Interviewer: The target is the U6 snRNA-associated Sm-like protein LSm1 from Hymenolepididae: MLSLGDVDPSLTNFPGSASLINDLGKRMLVKLRGHKCYIGYLRSIDQFGTILLSETCERIFVGEKYSDVRQGLIVIKGENIALIGEMVSSLQY

The starting design is a nanobody: QVQLQESGGGLVQAGGSLRLSCAASGSTGSIIYMGWYRQAPGKEREQVAGILRGTSIYYADSVKGRFTISRDNDTVYLQMNSLKPEDTAVYYCAAVVRNPGDPGVGTDYWGQGTQVTVSS

Folding the sequences together gives this model.
């Protein structure tokens, strides 16, 4: 059965810091204006939209497949974020 | 490259206070985050407090009102008041250093940890 809890990251705009405060502690997918994609737990945000992610991996796509490379703690400036949204564990095959 | 050295841990009775220090050395001009994490035996490491870009401060709910993080240059402090036995853990300092030319990738650095033991 498909979950109703799925969130499409492409619908997330570039909100101010107040909007992201509700996502503290959640596992987030973050796409940068380049091609890089990160997945990690949102641990902090500042008033300029800069974020701290923990237990972070970079997801590297090769065609339709991907590999995850562990990164640890990273900081991403808000001006470099193209897309940010919550990863939900309810996805099925 | 950055090295982090924690100090200030020890044994204290419940209700007491400790002040942890973490001194960063090396190429510290690009540090954009400093914070404290803790790990009790058999538990996952958790963020206790952190300072992002010197202006955004985070506290775990379990320590709000009791712990205060502050920063002076390349040293970060954690003032721990009203300590409880459940605060017993190894406390680690962490930093993230911004890489020039790659704003989405920093390098994290960790100290060796300092033990805090709170007895009842």
């Amino acid at each position: 059965m498909l979950s109703l809890g799925d969130v499409d990251p492409s619908l997330t705009n570039f909100p101010g810091s107040a909007s992201l405060i509700n996502d503290l502690g959640k596992r987030m997918l973050v796409k940068l204006r380049g091609h890089k994609c990160y997945i990690g737990y949102l641990r902090s945000i500042d008033q300029f939209g800069t974020i701290l992610l923990s237990e972070t991996c970079e997801r590297i796509f090769v065609g339709e497949k991907y590999s995850d490379v562990r990164q640890g703690l990273i900081v991403i400036k808000g001006e470099n974020i193209a897309l940010i949204g919550e990863m939900v564990s309810s996805l099925q095959y | 490259q950055v090295q982090l050295q924690e100090s200030g841990g020890g044994l204290v009775q419940a209700g007491g206070s400790l002040r942890l220090s973490c001194a960063a050395s090396g190429s510290t001009g690009s540090i954009i985050y400093m914070g404290w994490y803790r790990q009790a035996p058999g538990k996952e490491r958790e963020q206790v407090a952190g300072i992002l870009r010197g202006t955004s401060i985070y506290y775990a709910d379990s320590v709000k009102g009791r712990f205060t993080i502050s920063r002076d240059n390349d040293t970060v402090y954690l003032q721990m008041n009203s300590l409880k036995p459940e605060d017993t853990a190894v406390y680690y300092c962490a930093a993230v250093v911004r890489n020039p030319g790659d704003p989405g990738v920093g390098t994290d650095y960790w100290g060796q940890g300092t033990q805090v033991t709170v007895s009842s």

How does it sit?

Designer: Mostly against the target's strands. Numbering sequentially along each chain, the binder's Y33, Y37, V96, D108 and W110 surround target L73, while its I32, L52 and V96 touch target V75. Binder R53 and D102 form salt bridges with target D46 and K36. All the structures and binding effects here are computed, and would take experiments to confirm.

Interviewer: Gain, loss or no change from S56G, P103K and V105I?

Designer: A predicted loss. G56 in CDR2 trades packing on target D46 for a backbone hydrogen bond to target S44. In CDR3, K103's backbone bonds to target N80, and I105 reaches target L32 as well as Y38. Binder D102 loses its salt bridge, but no single cause stands out. The starting design remains the current lead.

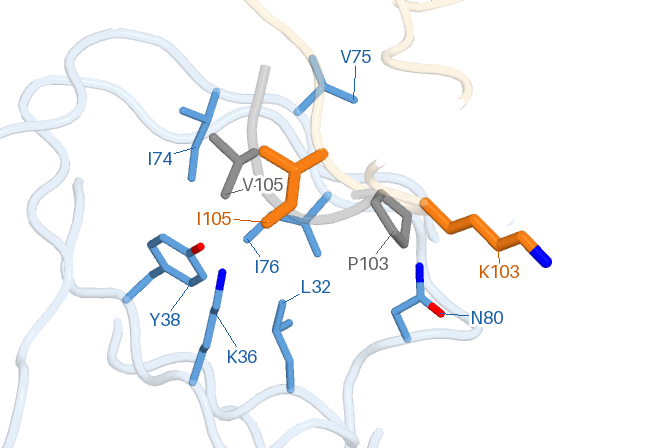
V105I and P103K near target L32, Y38 and N80, with old side chains gray, new ones orange and target residues blue. The close-ups each come from a single predicted structure, whose polar contacts are dashed; some don't hold up in repeat predictions, and the text doesn't count them.

Interviewer: Up, down or flat with S56T and G104A?

Designer: Up, by prediction, and both carry forward. T56 keeps the contact with target D46. Binder G104 only grazes the target, whereas alanine rests against target N80. Its methyl may fill a small gap or steady CDR3, though the two substitutions aren't separated.

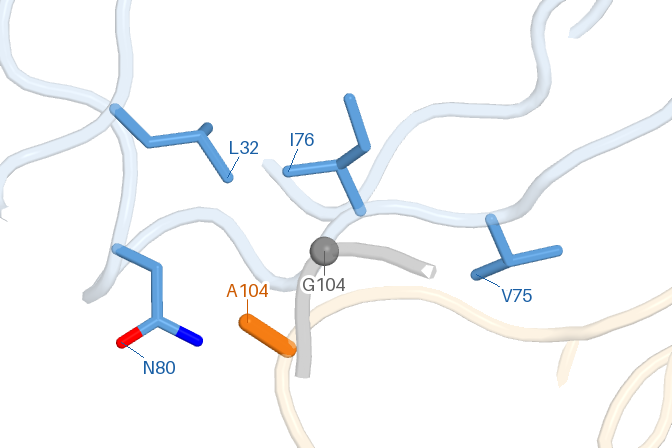
G104A beside target V75, I76 and N80.

Interviewer: Does Y33I, R53I and V105L at least match the current lead?

Designer: No, it is predicted to fall far short, with no reliable placement on the target. It removes the binder's CDR1 ring from target L52 and L73, and its arginine's bonds to target D46 and T50, which isoleucine cannot make. It also reshapes the side chain lying on target Y38 and I74.

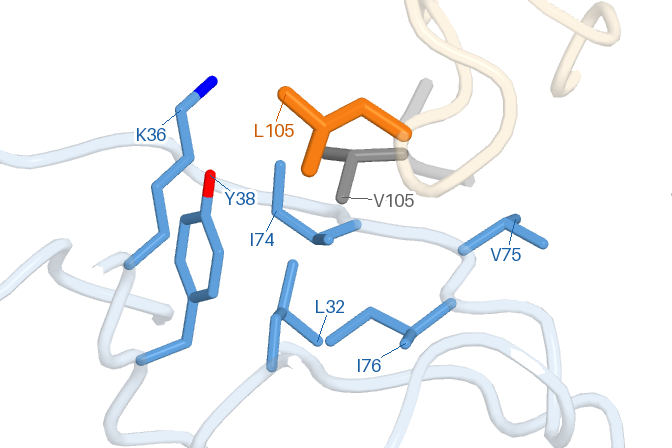
V105L near target Y38 and I74.

Interviewer: What is the net effect of Y33R, L52T and D108E?

Designer: A large predicted loss, and the binding arrangement is uncertain. In the current lead, binder L52 lies across target S44, I45, T50 and V75, while binder Y33 and D108 touch target L73. A smaller, polar residue at 52 and a charge at 33 plausibly spoil that hydrophobic packing.

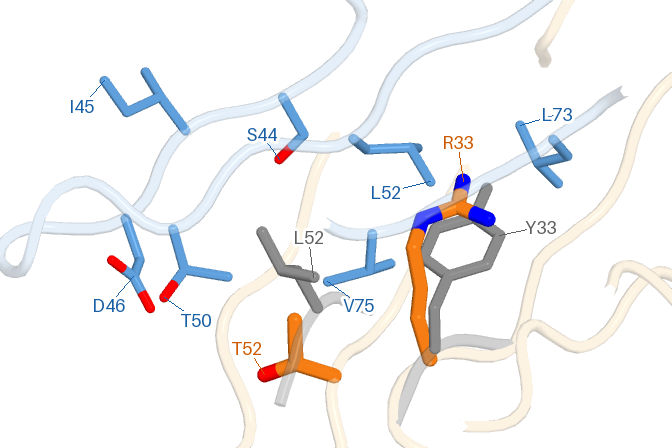
L52T and Y33R laid onto the earlier design's pose, near target T50, L52, L73 and V75.

Interviewer: Would Y33L, Y58T and D108V strengthen the grip?

Designer: No, the expected grip is far weaker, with no dependable pose. Binder Y58 only brushes target R43, so I suspect the others more: leucine lacks Y33's broad ring, and valine cannot replace D108's hydrogen bond to the backbone of target L73.

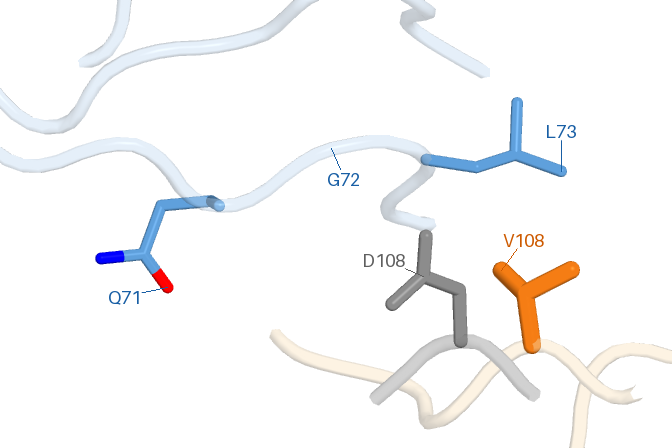
D108V beside target Q71, G72 and L73.

Interviewer: Gain, loss or no change from V105M and D108Q?

Designer: A large computed loss. Methionine puts a flexible chain where valine sits on target Y38 and I74, and glutamine removes the charge beside target L73's backbone. Either could matter, but without a trustworthy pose I can't say which.

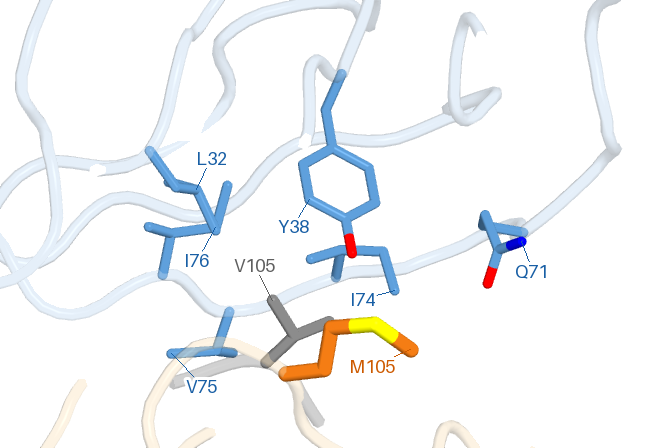
V105M near target Y38 and I74.

Interviewer: Which way does binding move with I32L, Y58T and D108E?

Designer: Up, in the prediction, making this the current lead. Binder L32 keeps the contact with target V75. T58 hydrogen-bonds to target S44, and the longer E108 retains the bond to target L73's backbone while also packing on target G72. These additions may outweigh the loss of binder D102's salt bridge. Y58T and D108E each appeared in a losing candidate, so their companions probably caused those losses.

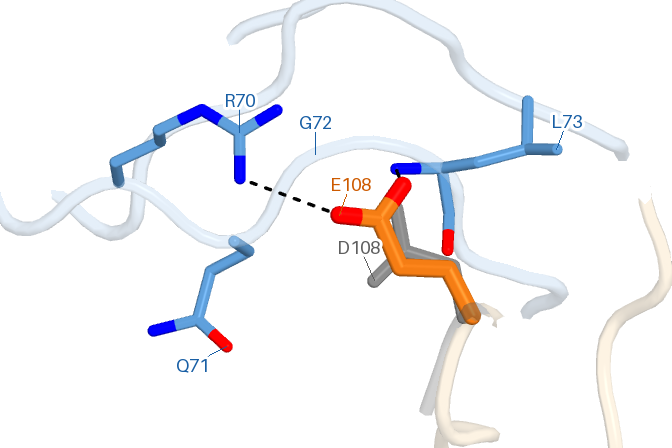
D108E beside target G72 and L73.

Interviewer: Does R98E, G101D and V105I clear that new bar?

Designer: Yes, it is predicted to surpass it, and all three carry forward. Binder R98 sits near target K77, a like charge, whereas E98 forms a salt bridge with it. I105 keeps the packing on target Y38 and I74 and gains a backbone-to-backbone hydrogen bond with target V75. Position 101 makes no lasting contact either way. Charge pairing and closer strand contact are plausible reasons, though neither is isolated.

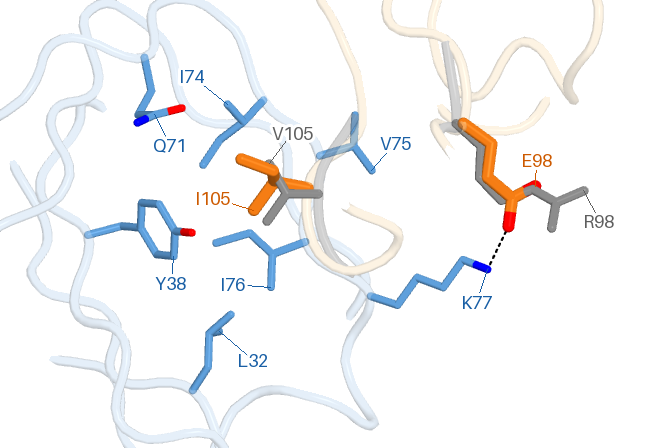
V105I and R98E near target Y38, I74, V75 and K77.

Interviewer: What is the net result of R53K, T56D and T58D?

Designer: A modelled loss. Binder R53 no longer bridges to target D46 in the current lead. K53 restores that bridge but gives up the hydrogen bond to target T50. D58 loses the bond to target S44, and D56 puts an acid against target D46. That trade seems unfavorable, so the current lead stays.

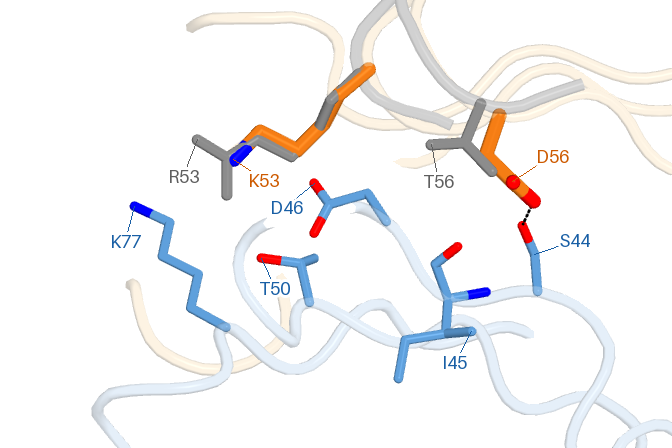
T56D and R53K near target S44, D46 and T50.

Interviewer: Would G54S and N99D tighten the hold?

Designer: No, predicted binding stays about level, and neither is kept. Neither binder position holds a steady contact, before or after. Elsewhere, contacts with target K77 grow while I105's backbone bond and R53's packing disappear, perhaps cancelling out.

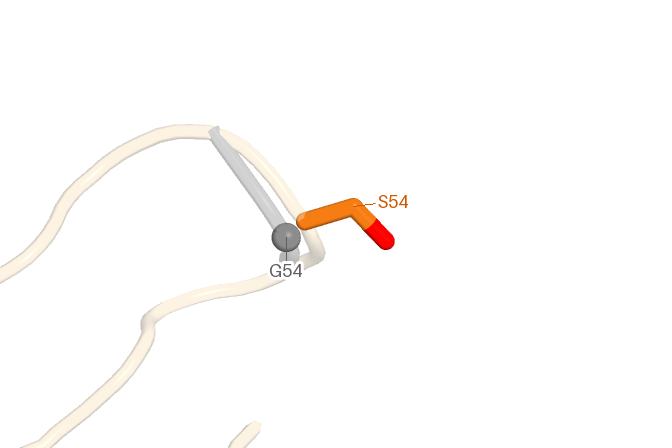
G54S, with no target residue close enough to draw.

Interviewer: Gain, loss or no change from L52E and A104K?

Designer: A large predicted loss. Binder L52 packs against target S44, I45, T50, I51 and V75. Glutamate bonds to target S44 and D46's backbone, but abandons the hydrophobic contacts and brings its charge close to D46's. K104 gains packing on target L32 and N80 and a bond to target R33's backbone, which apparently cannot compensate.

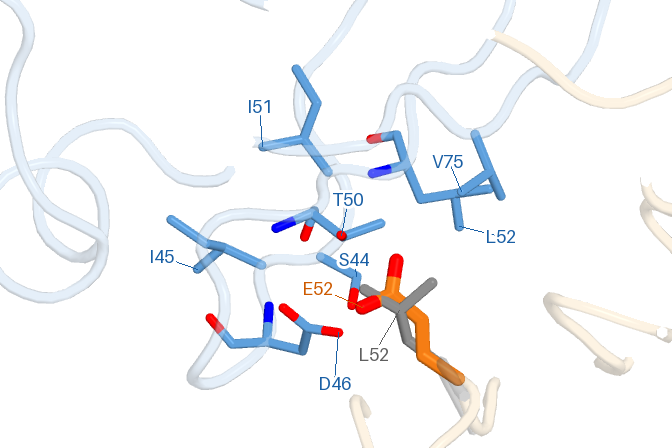
L52E near target S44, D46 and V75.

Interviewer: Up, down or flat for Y33W, V96G and I105A?

Designer: Far down, as modelled, and the binder shifts. W33 still touches target L52 and L73. But G96 loses valine's packing on target L73, I74 and V75, and A105 keeps no steady contact. Stripping these two CDR3 side chains probably hollows out the interface.

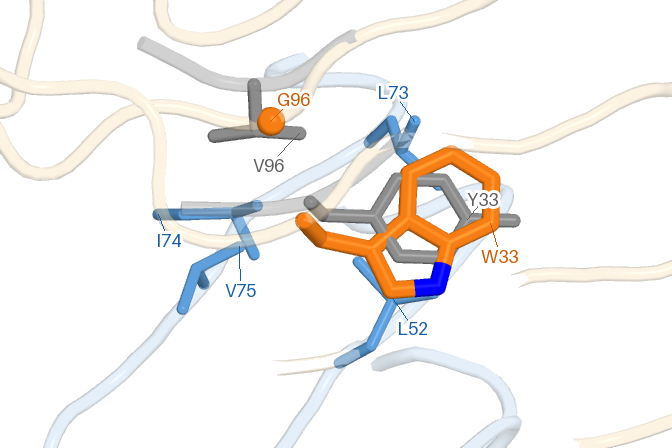
Y33W and V96G near target L52, L73, I74 and V75.

Interviewer: Is L52H, A104V and I105W at least as good as the current lead?

Designer: No, it is expected to be far worse, and no convincing pose emerges. Rings replace two well-packed aliphatic side chains, one by target I45 and V75, the other by target Y38 and I74, while 104 grows too. Crowding is plausible but unconfirmed.

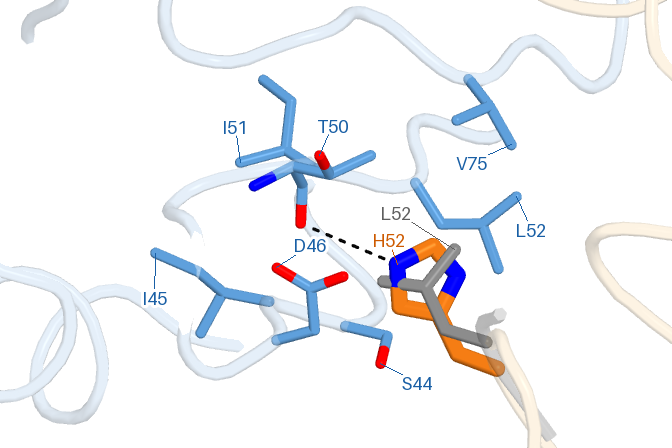
L52H near target I45, T50 and V75.

Interviewer: What do L52W and A104F do overall?

Designer: They give a large computed loss, with the binder's position unresolved. Binder L52 already fits against target I45, T50 and I51, and A104 lies just off target V75 and N80. There may be no room for big aromatics.

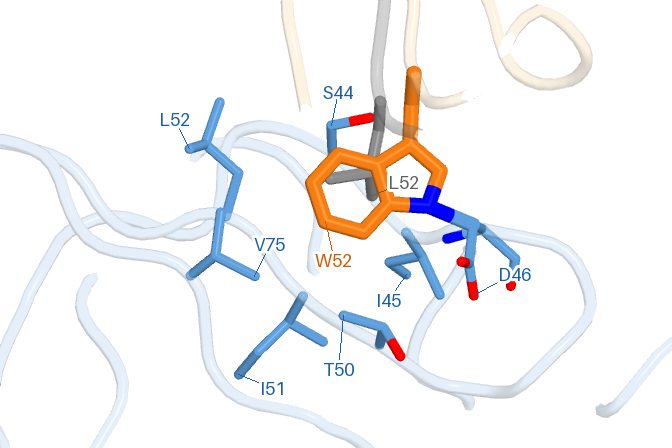
L52W near target I45, T50 and I51.

Interviewer: Would Y33E and L52E strengthen the grip?

Designer: No, they are predicted to weaken it greatly, leaving no credible pose. Both put acids where the binder covers hydrophobic residues, including target L52, L73 and V75. Burying charges there without partners is likely costly.

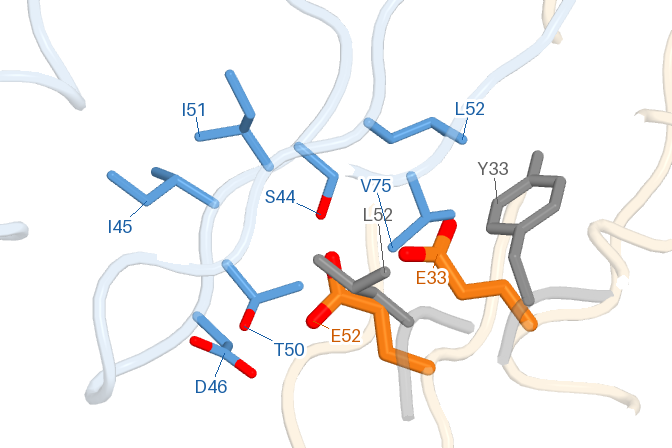
L52E and Y33E laid onto the earlier design's pose, near target D46, L52 and V75.

Interviewer: Gain, loss or no change from L32I, T58P and V96A?

Designer: A large loss is predicted. Binder I32 still touches target V75, but P58 loses the hydrogen bond to target S44, and A96 only skims target V75. Binder Y37 and L52 shed contacts too, suggesting the loosening spreads.

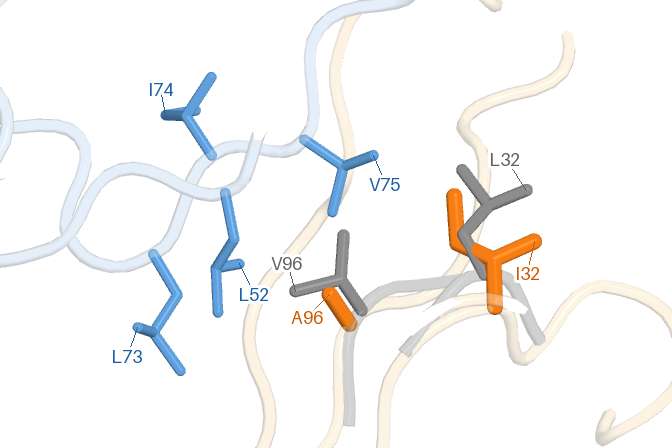
V96A and L32I near target L73, I74 and V75.

Interviewer: Where does binding go with L52I, D102F and I105K?

Designer: Sharply down, by prediction. Binder I52 picks up target D46 but loses V75. F102 finds no steady partner, where aspartate grazes target K36. K105 keeps isoleucine's contacts and adds a bond to target Q71, yet binder R53 and V96 lose some packing. Altered shape at 52 or charge at 105 may be responsible.

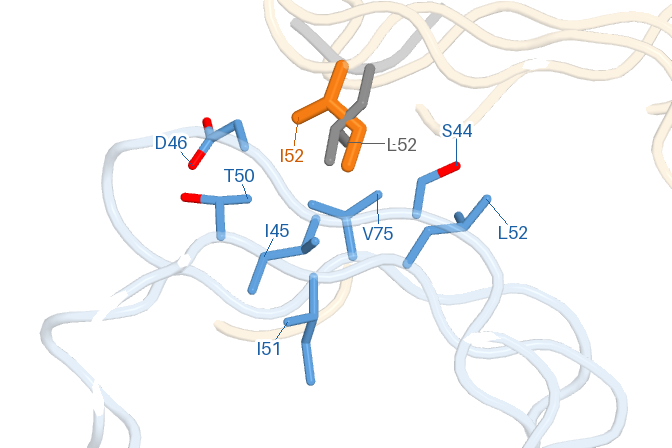
L52I near target D46, T50 and V75.

Interviewer: Does Y33F, L52E and R53K measure up to the current lead?

Designer: No, the prediction puts it far below. F33 preserves the packing on target L52 and L73. Binder E52 bonds to target S44 but again loses leucine's packing and sits near acidic target D46, while K53 lets go of target T50. The damage probably lies in CDR2.

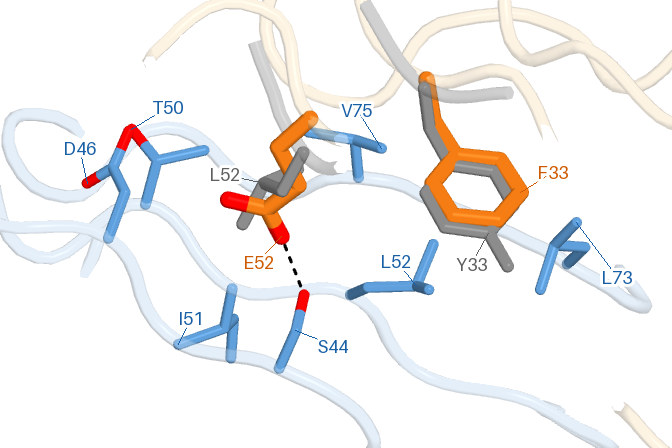
L52E and Y33F near target D46, L52 and L73.

Interviewer: What is the net effect of T58I, V96L and I105L?

Designer: A large predicted loss. I58 cannot hydrogen-bond to target S44. Binder L96 keeps valine's partners, and L105 adds target I76 but loses the backbone bond to target V75. Binder L52 and E108 each lose a contact. Shape appears to matter beyond hydrophobicity.

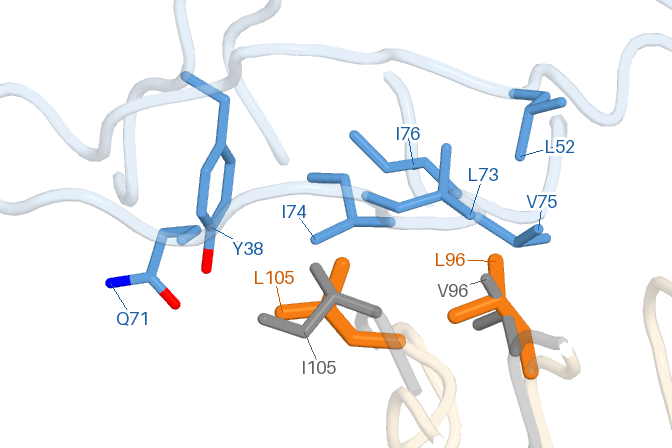
I105L and V96L near target Y38, L73, I74 and V75.

Interviewer: Which design comes out best?

Designer: The one carrying I32L, S56T, Y58T, R98E, G101D, G104A, V105I and D108E. It has a confidently modelled interface and is predicted to bind far better than the start: QVQLQESGGGLVQAGGSLRLSCAASGSTGSILYMGWYRQAPGKEREQVAGILRGTTITYADSVKGRFTISRDNDTVYLQMNSLKPEDTAVYYCAAVVENPDDPAIGTEYWGQGTQVTVSS

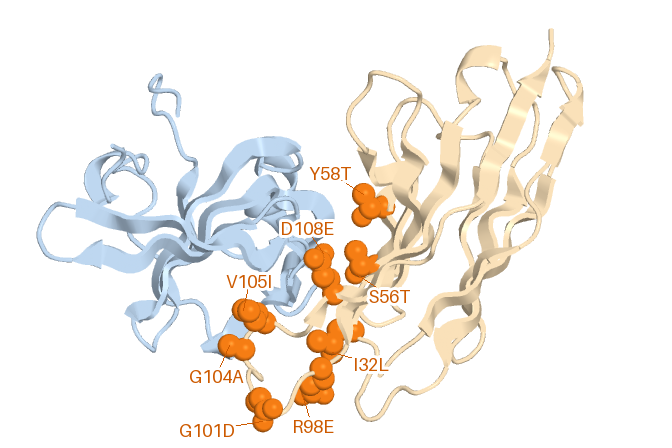
The final complex, target pale blue and binder pale orange, with side chains that differ from the start as orange spheres.

Interviewer: So what does this target want?

Designer: The predictions favor closely fitted hydrophobic cover of target L73, I74, V75 and their neighbors. On the binder, that means leucine at 52, valine at 96, isoleucine at 105, tyrosines at 33 and 37, and an aliphatic residue at 32. Around that core, they favor R53 and T58 bonding to target T50 and S44, E98 pairing with target K77, E108 reaching target L73's backbone, and small residues at 56 and 104.

They disfavor acids near target D46, charges or rings at binder 52, shrinking or reshaping 96, bulk at 104, and losing the acid at 108. Every candidate replacing binder Y33 or L52 is predicted to bind far worse. These substitutions all come in groups, however, so the advice for any one position remains an inference.